# Side-chain swaps in a minibinder against an Rrf2 family regulator

The target is a bacterial transcriptional regulator of the Rrf2 family, possibly a single domain of it.

Target sequence: MEAIRRNTDYALRIVVGLTCNYGKGLLSAKTLAEDADISFGLAAKLLQKLASAKLVKSVMGKDGGFELAKNPANIRLYDVIAAIQGNLYLNRCLADPKSCPKSPKCPIGKKLVGLQNYIEQYLKDITLNELLK

The starting design was a 94-residue minibinder: GPMTFEEFEERGDESLAAVIAGNPELEMALVNVLALIADDDDPEAAELEEEKDLTMGEVAKAYERRYAKLQKTDPAKAAELKRNMDNFLSLLQQ

Computed backbone of the complex, before any changes:
Amino acid sequence: MEAIRRNTDYALRIVVGLTCNYGKGLLSAKTLAEDADISFGLAAKLLQKLASAKLVKSVMGKDGGFELAKNPANIRLYDVIAAIQGNLYLNRCLADPKSCPKSPKCPIGKKLVGLQNYIEQYLKDITLNELLK
Amino acid sequence: GPMTFEEFEERGDESLAAVIAGNPELEMALVNVLALIADDDDPEAAELEEEKDLTMGEVAKAYERRYAKLQKTDPAKAAELKRNMDNFLSLLQQ
Repeated sequence: MEAIRRNTDYALRIVVGLTCNYGKGLLSAKTLAEDADISFGLAAKLLQKLASAKLVKSVMGKDGGFELAKNPANIRLYDVIAAIQGNLYLNRCLADPKSCPKSPKCPIGKKLVGLQNYIEQYLKDITLNELLK
Repeated sequence: GPMTFEEFEERGDESLAAVIAGNPELEMALVNVLALIADDDDPEAAELEEEKDLTMGEVAKAYERRYAKLQKTDPAKAAELKRNMDNFLSLLQQ
């Protein structure tokens, strides 16, 4: 199982394209789907998830399309990952403590929470504009 | 006048890519429909997401399935889906 799910990876491709085009106008859903090498239907779904998280905005009308909702310097890599897949969990016990027979007193779980927090902070320290450097 | 849903269903074999070609407004209207048809809990919706050459018939079936489910679980979103579908059909005009 990949820590970054397939649909999250596709969404990252979409936001990289929008980052490259930021300030240069709108991109169509067709262009975004083609550039990410995904179906139009999957692109529509991912764009809606990104819009719901206020990372992307749609502009209606004859010349409509998509752009980032704010400057890519203010969008964290973590924000995109969370919008599509939610929090990253290192194992099932961290994702669902109630299903873990050793929770909350698990010594392994305590160490893995620390590592999970470190990974989360690492992803929060990367912005979309830094992906293009 | 605007295309009816029944007319849309009857043209079910037509490729959506061909129908929306060169028409950004129609493309955006279709995006708005497909975004609400998406359903992570429905395997048939996942199959639609993998299809790169959608037909009008496939979208019509997916719409009806999703609309019926939303009427029971989230009527406000069902109404939004219907408005988006009606807008898409109005732009297809015949």

The site centred on the target helix carrying Phe40, Ala44 and Lys45, flanked by Ala29 and Lys30, a loop at Asp37 to Ser39, and strand and loop residues from Ser58 to Phe66. The binder met it mainly through helix 3. All structures and binding changes here are computed predictions, not experimental observations.

Each mutant carried one swap in the binder and was compared with the working design, the best so far.

## 1. Asp40Asn

The predicted effect of Asp40Asn was negative. The binder's loop residue Asp40 had formed salt bridges with target Lys45 and Lys49, which a neutral amide cannot do. The mutant could not be placed reliably, so lost charge is only a possible cause.

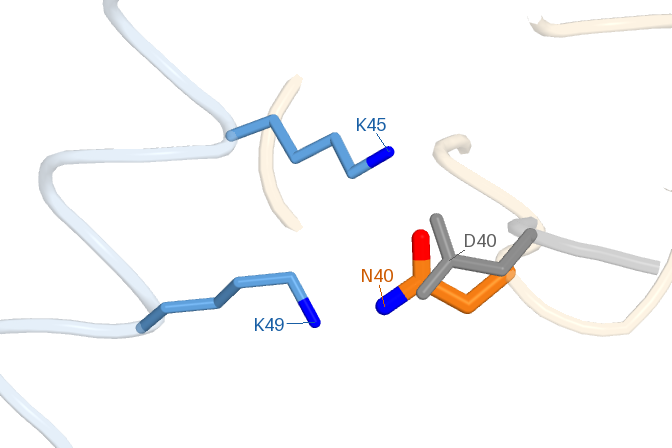
Asp40Asn laid onto the earlier pose near target Lys45 and Lys49, with the old side chain gray, the new one orange and target residues blue. In every panel, a dashed line is a polar contact in that particular model; the text follows the consensus of the predictions, so the two can differ.

## 2. Glu27Asp

With Glu27Asp, the modelled interface improved greatly. In helix 3, glutamate had hydrogen-bonded to the backbone of target Ala29 and Lys30 and packed against Lys30 and Phe40. Aspartate kept those bonds and packed against Ser28, Ala29 and Phe40, while binder Ile20 gained contact with Lys30. The shorter acid probably allowed a closer fit. This mutant became the working design.

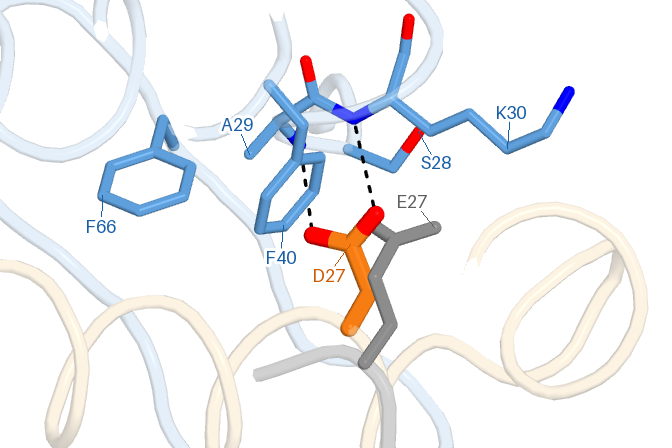
Glu27Asp with target Ser28, Ala29, Lys30, Phe40 and Phe66.

## 3. Glu49Phe

Glu49Phe made the modelled interface deteriorate. This helix 4 position kept its backbone hydrogen bond to target Ser39 and its contact with Leu42, and the ring reached Gly41. The salt bridge and packing with Lys45 disappeared, however, and apparently mattered more.

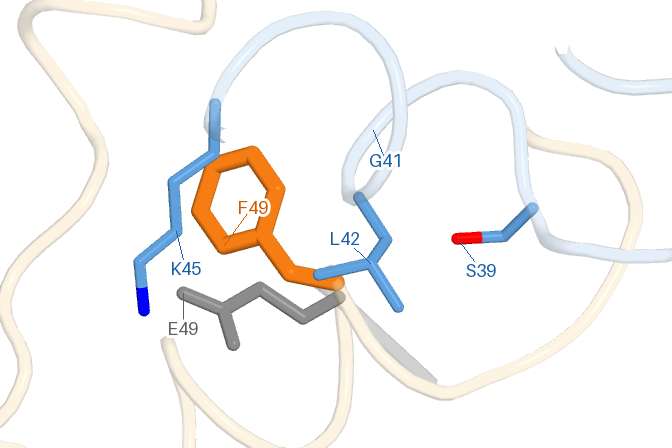
Glu49Phe with target Ser39, Gly41, Leu42 and Lys45.

## 4. Ile20Val

Ile20Val had a strongly negative predicted effect. Valine, in helix 2, still touched target Lys30 and Phe40. Elsewhere, binder Pro24, Ala38 and Glu49 lost packing contacts while Leu16 and Leu48 gained some. This suggests that the smaller side chain shifted how the binder sat, though the contacts do not explain so large a loss.

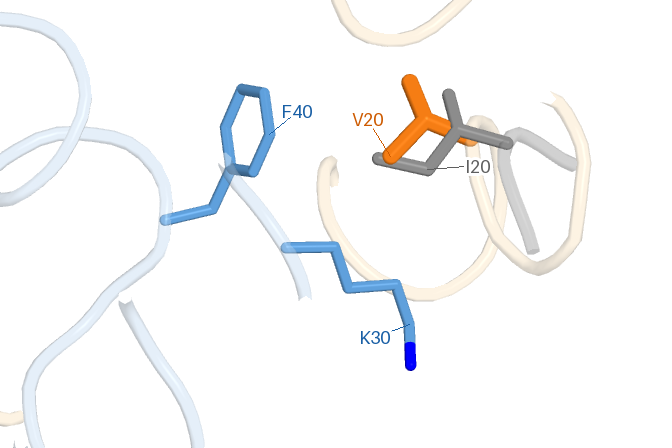
Ile20Val with target Lys30 and Phe40.

## 5. Ala35Glu

The modelled interface deteriorated sharply with Ala35Glu. Alanine in helix 3 had rested against target Gln48, and glutamate left the binder without a dependable placement. A long, charged side chain may not have fitted there.

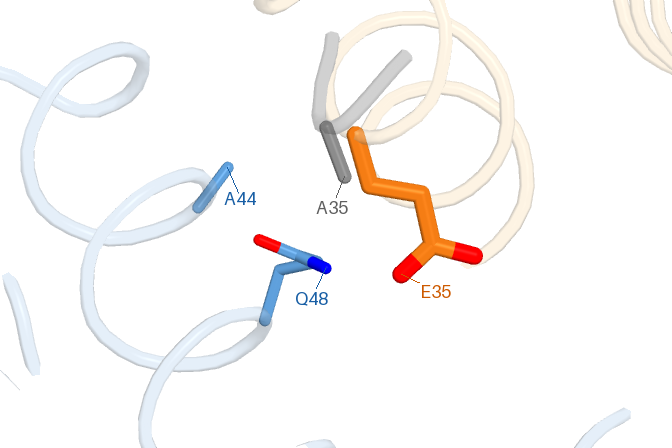
Ala35Glu with target Ala44 and Gln48.

## 6. Leu48Lys

For Leu48Lys, the predicted effect was strongly negative. The binder's Leu48, in helix 4, had no persistent target contact, so lost contacts cannot explain why the mutant's position became uncertain. Lysine might have disturbed the binder's own packing or been repelled by the lysine-rich site.

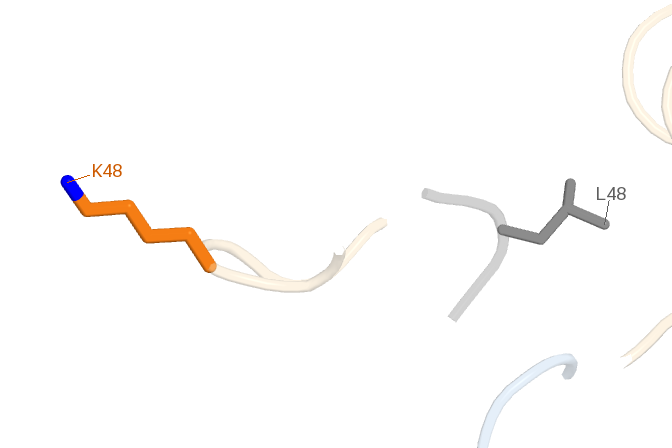
Leu48Lys laid onto the earlier pose, with no target residue near enough to draw.

## 7. Asp27Ile

Asp27Ile caused a large deterioration of the modelled interface, and no trustworthy binding arrangement emerged. Isoleucine's hydrocarbon side chain cannot accept hydrogen bonds, so it presumably could not replace aspartate against the backbone of target Ala29 and Lys30.

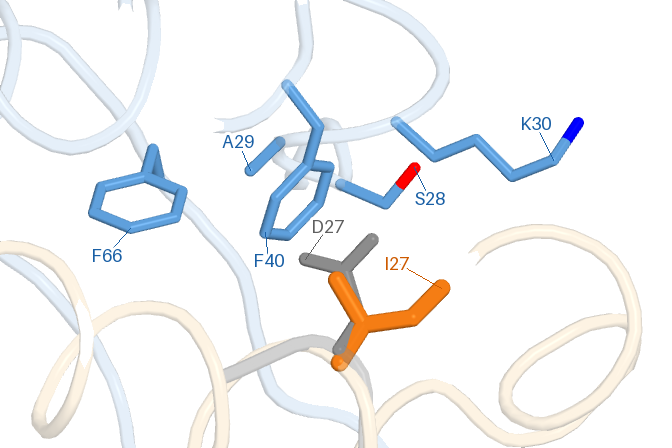
Asp27Ile laid onto the earlier pose near target Ala29, Lys30 and Phe40.

## 8. Glu51Pro

The predicted effect of Glu51Pro was strongly negative. This loop glutamate had only grazed target Ser39, yet the mutant could not be positioned with confidence. Proline restricts the backbone and may have distorted the stretch holding binder Glu49 and Lys52 against the target.

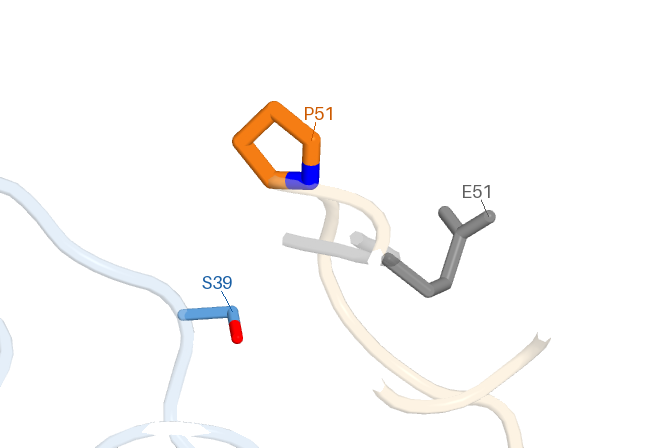
Glu51Pro laid onto the earlier pose near target Ser39.

## 9. Lys52Glu

Under Lys52Glu, the modelled interface deteriorated severely. The loop lysine had formed a salt bridge with target Asp37 and lain against Ile38 and Ser39. Glutamate made no lasting contact, consistent with repulsion between acids. Binder Ile20 also lost target Lys30, and binder Glu50 lost its salt bridge to target Arg6.

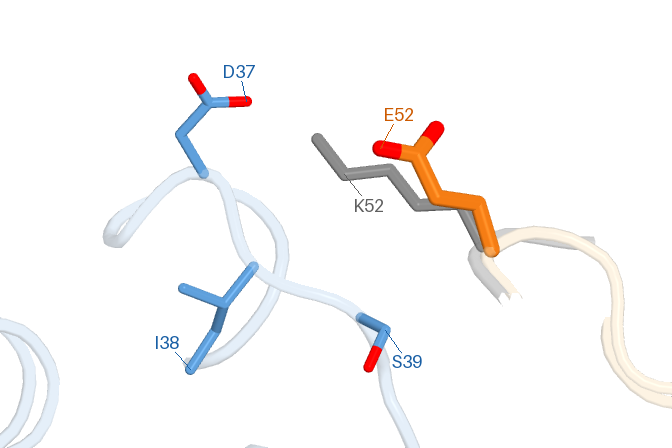
Lys52Glu with target Asp37, Ile38 and Ser39.

## 10. Leu30Phe

Leu30Phe was strongly negative in its predicted effect. Leucine in helix 3 had packed against target Phe40, but the mutant had no well-defined position. Although aromatic rings can pack well together, this space probably suited a smaller, more flexible side chain.

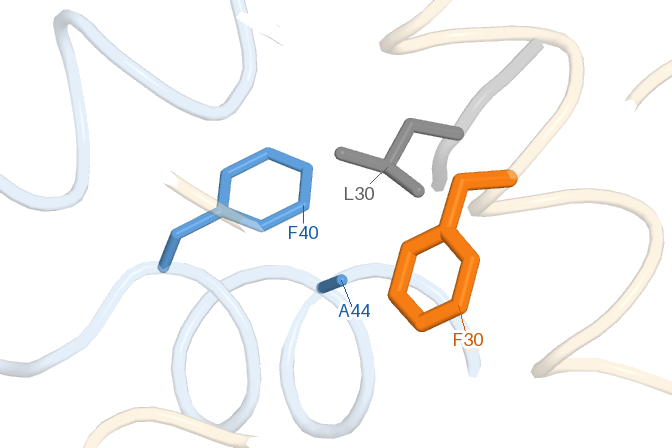
Leu30Phe with target Phe40 and Ala44.

## 11. Leu30Trp

With Leu30Trp, the modelled interface deteriorated greatly. A still larger ring replaced the leucine beside target Phe40, and placement was again unreliable. Both aromatic swaps pointed to limited room, despite keeping the position hydrophobic.

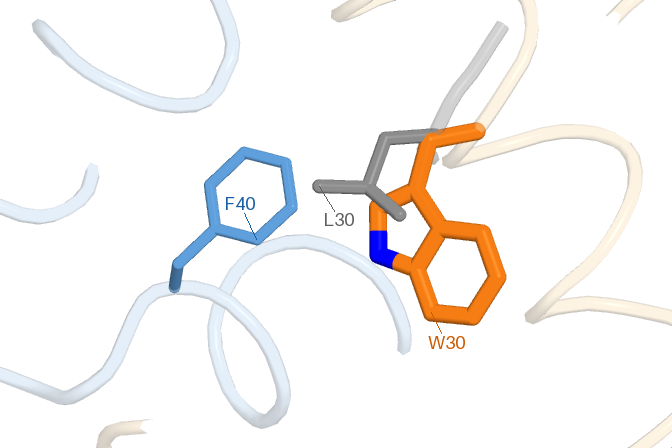
Leu30Trp with target Phe40.

## 12. Asp27Lys

Asp27Lys had a large negative predicted effect. A long, positive side chain replaced the short acid bonded to the backbone of target Ala29 and Lys30, and no convincing complex resulted. Backbone NH groups favor hydrogen-bond acceptors, whereas lysine is a donor and may also have repelled Lys30.

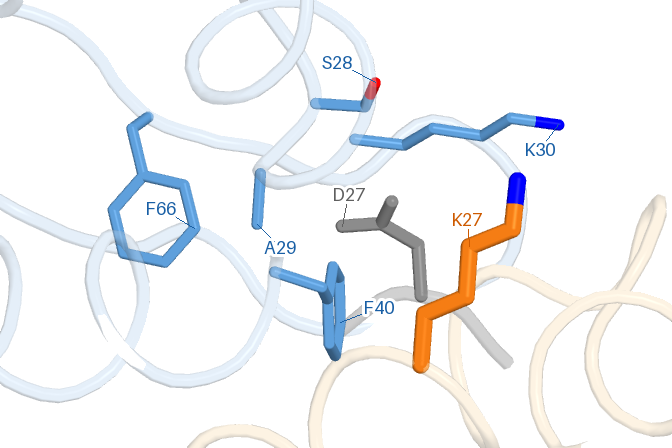
Asp27Lys with target Ser28, Ala29, Lys30 and Phe40.

## 13. Ile20Trp

The modelled interface deteriorated steeply with Ile20Trp. Isoleucine had fitted against target Lys30 and Phe40, while tryptophan left the binder's location in doubt. Together with the valine result, this suggested a position sensitive to size in both directions.

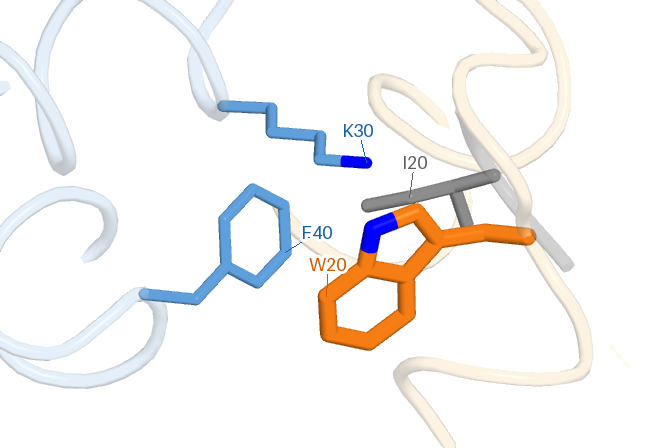
Ile20Trp with target Lys30 and Phe40.

## 14. Ala38Leu

The predicted effect of Ala38Leu was positive. Alanine in helix 3 had touched target Lys45, whereas leucine packed against Gly41. Glycine has no side chain, so leucine plausibly filled the space above it. The gain came even though binder Asp40 lost its salt bridge to Lys45, so that pairing was apparently dispensable here. This mutant became the working design, retaining Asp27.

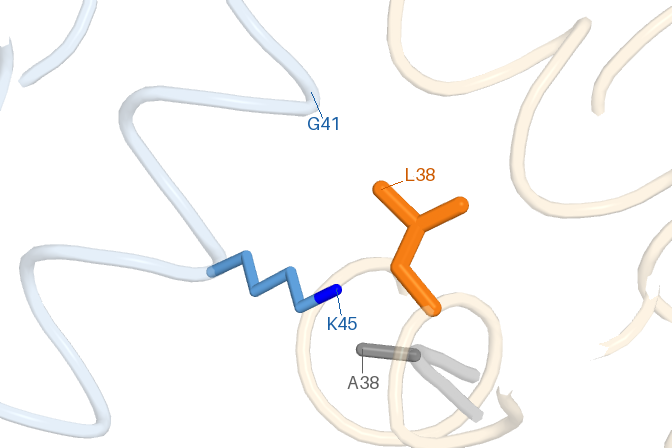
Ala38Leu with target Gly41 and Lys45.

## 15. Asp27Thr

Asp27Thr made the modelled interface deteriorate greatly. Threonine kept contact with target Phe40 but lost the packing against Ser28 and Ala29 and the backbone hydrogen bonds to Ala29 and Lys30. Binder Ile20 and Glu25 also lost target Lys30 and Lys62, respectively. Being small and polar was apparently insufficient without a carboxylate.

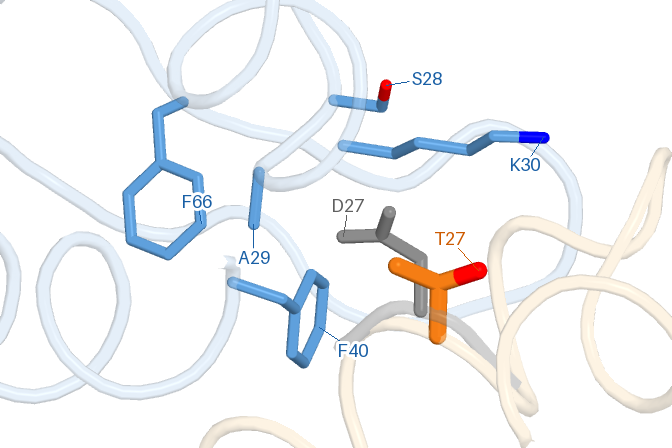
Asp27Thr with target Ser28, Ala29, Lys30 and Phe40.

## 16. Glu49Arg

For Glu49Arg, the predicted effect was strongly negative. The backbone hydrogen bond to target Ser39 survived, but the Leu42 contact went. Arginine lay against Lys45, replacing a salt bridge with neighboring positive charges. Repulsion may explain why the loss was large here, while that for neutral phenylalanine had been more moderate.

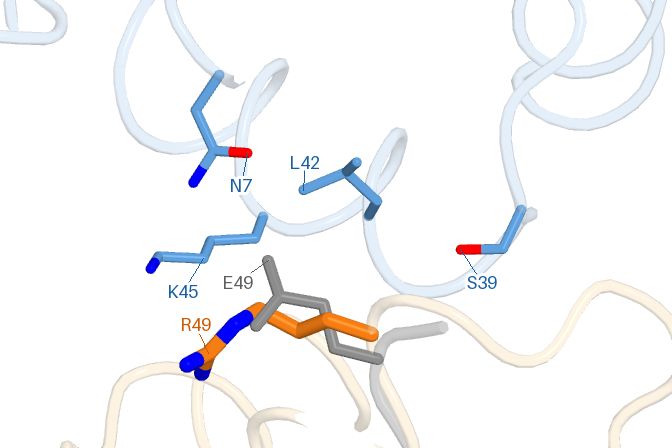
Glu49Arg with target Asn7, Ser39, Leu42 and Lys45.

## What the target wants from a binder

The best design was Glu27Asp + Ala38Leu. Its interface was confidently modelled, and its predicted binding was far better than at the start.

Final sequence: GPMTFEEFEERGDESLAAVIAGNPELDMALVNVLALILDDDDPEAAELEEEKDLTMGEVAKAYERRYAKLQKTDPAKAAELKRNMDNFLSLLQQ

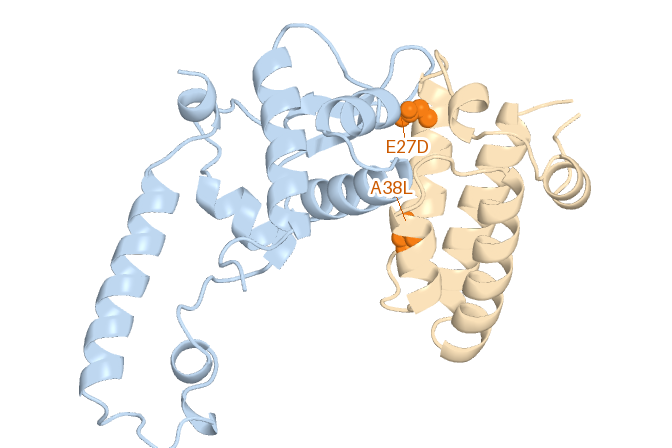
The whole final complex, with the target pale blue, the binder pale orange and the side chains of Glu27Asp + Ala38Leu as orange spheres.

The predictions favored a short acid at binder position 27, hydrogen-bonded to the backbone of target Ala29 and Lys30. They also favored aliphatic side chains around target Phe40, supplied by binder Ile20, Leu30, Val31 and Leu34. Binder Met28 covered target Met60 and Phe66, although Met28, Val31 and Leu34 were never varied. Further along helix 3, alanine at 35 suited target Gln48, and leucine at 38 suited target Gly41.

Around this core, the predictions favored complementary charges, with binder Glu49 facing target Lys45 and binder Lys52 facing target Asp37. They disfavored non-acidic residues at 27, aromatic bulk at 20 or 30, valine at 20, glutamate at 35, asparagine at 40, and removing the charge at 49 or reversing it at 49 or 52. Lysine at 48 and proline at 51 were also changes to avoid, even though those positions made little direct contact with the target.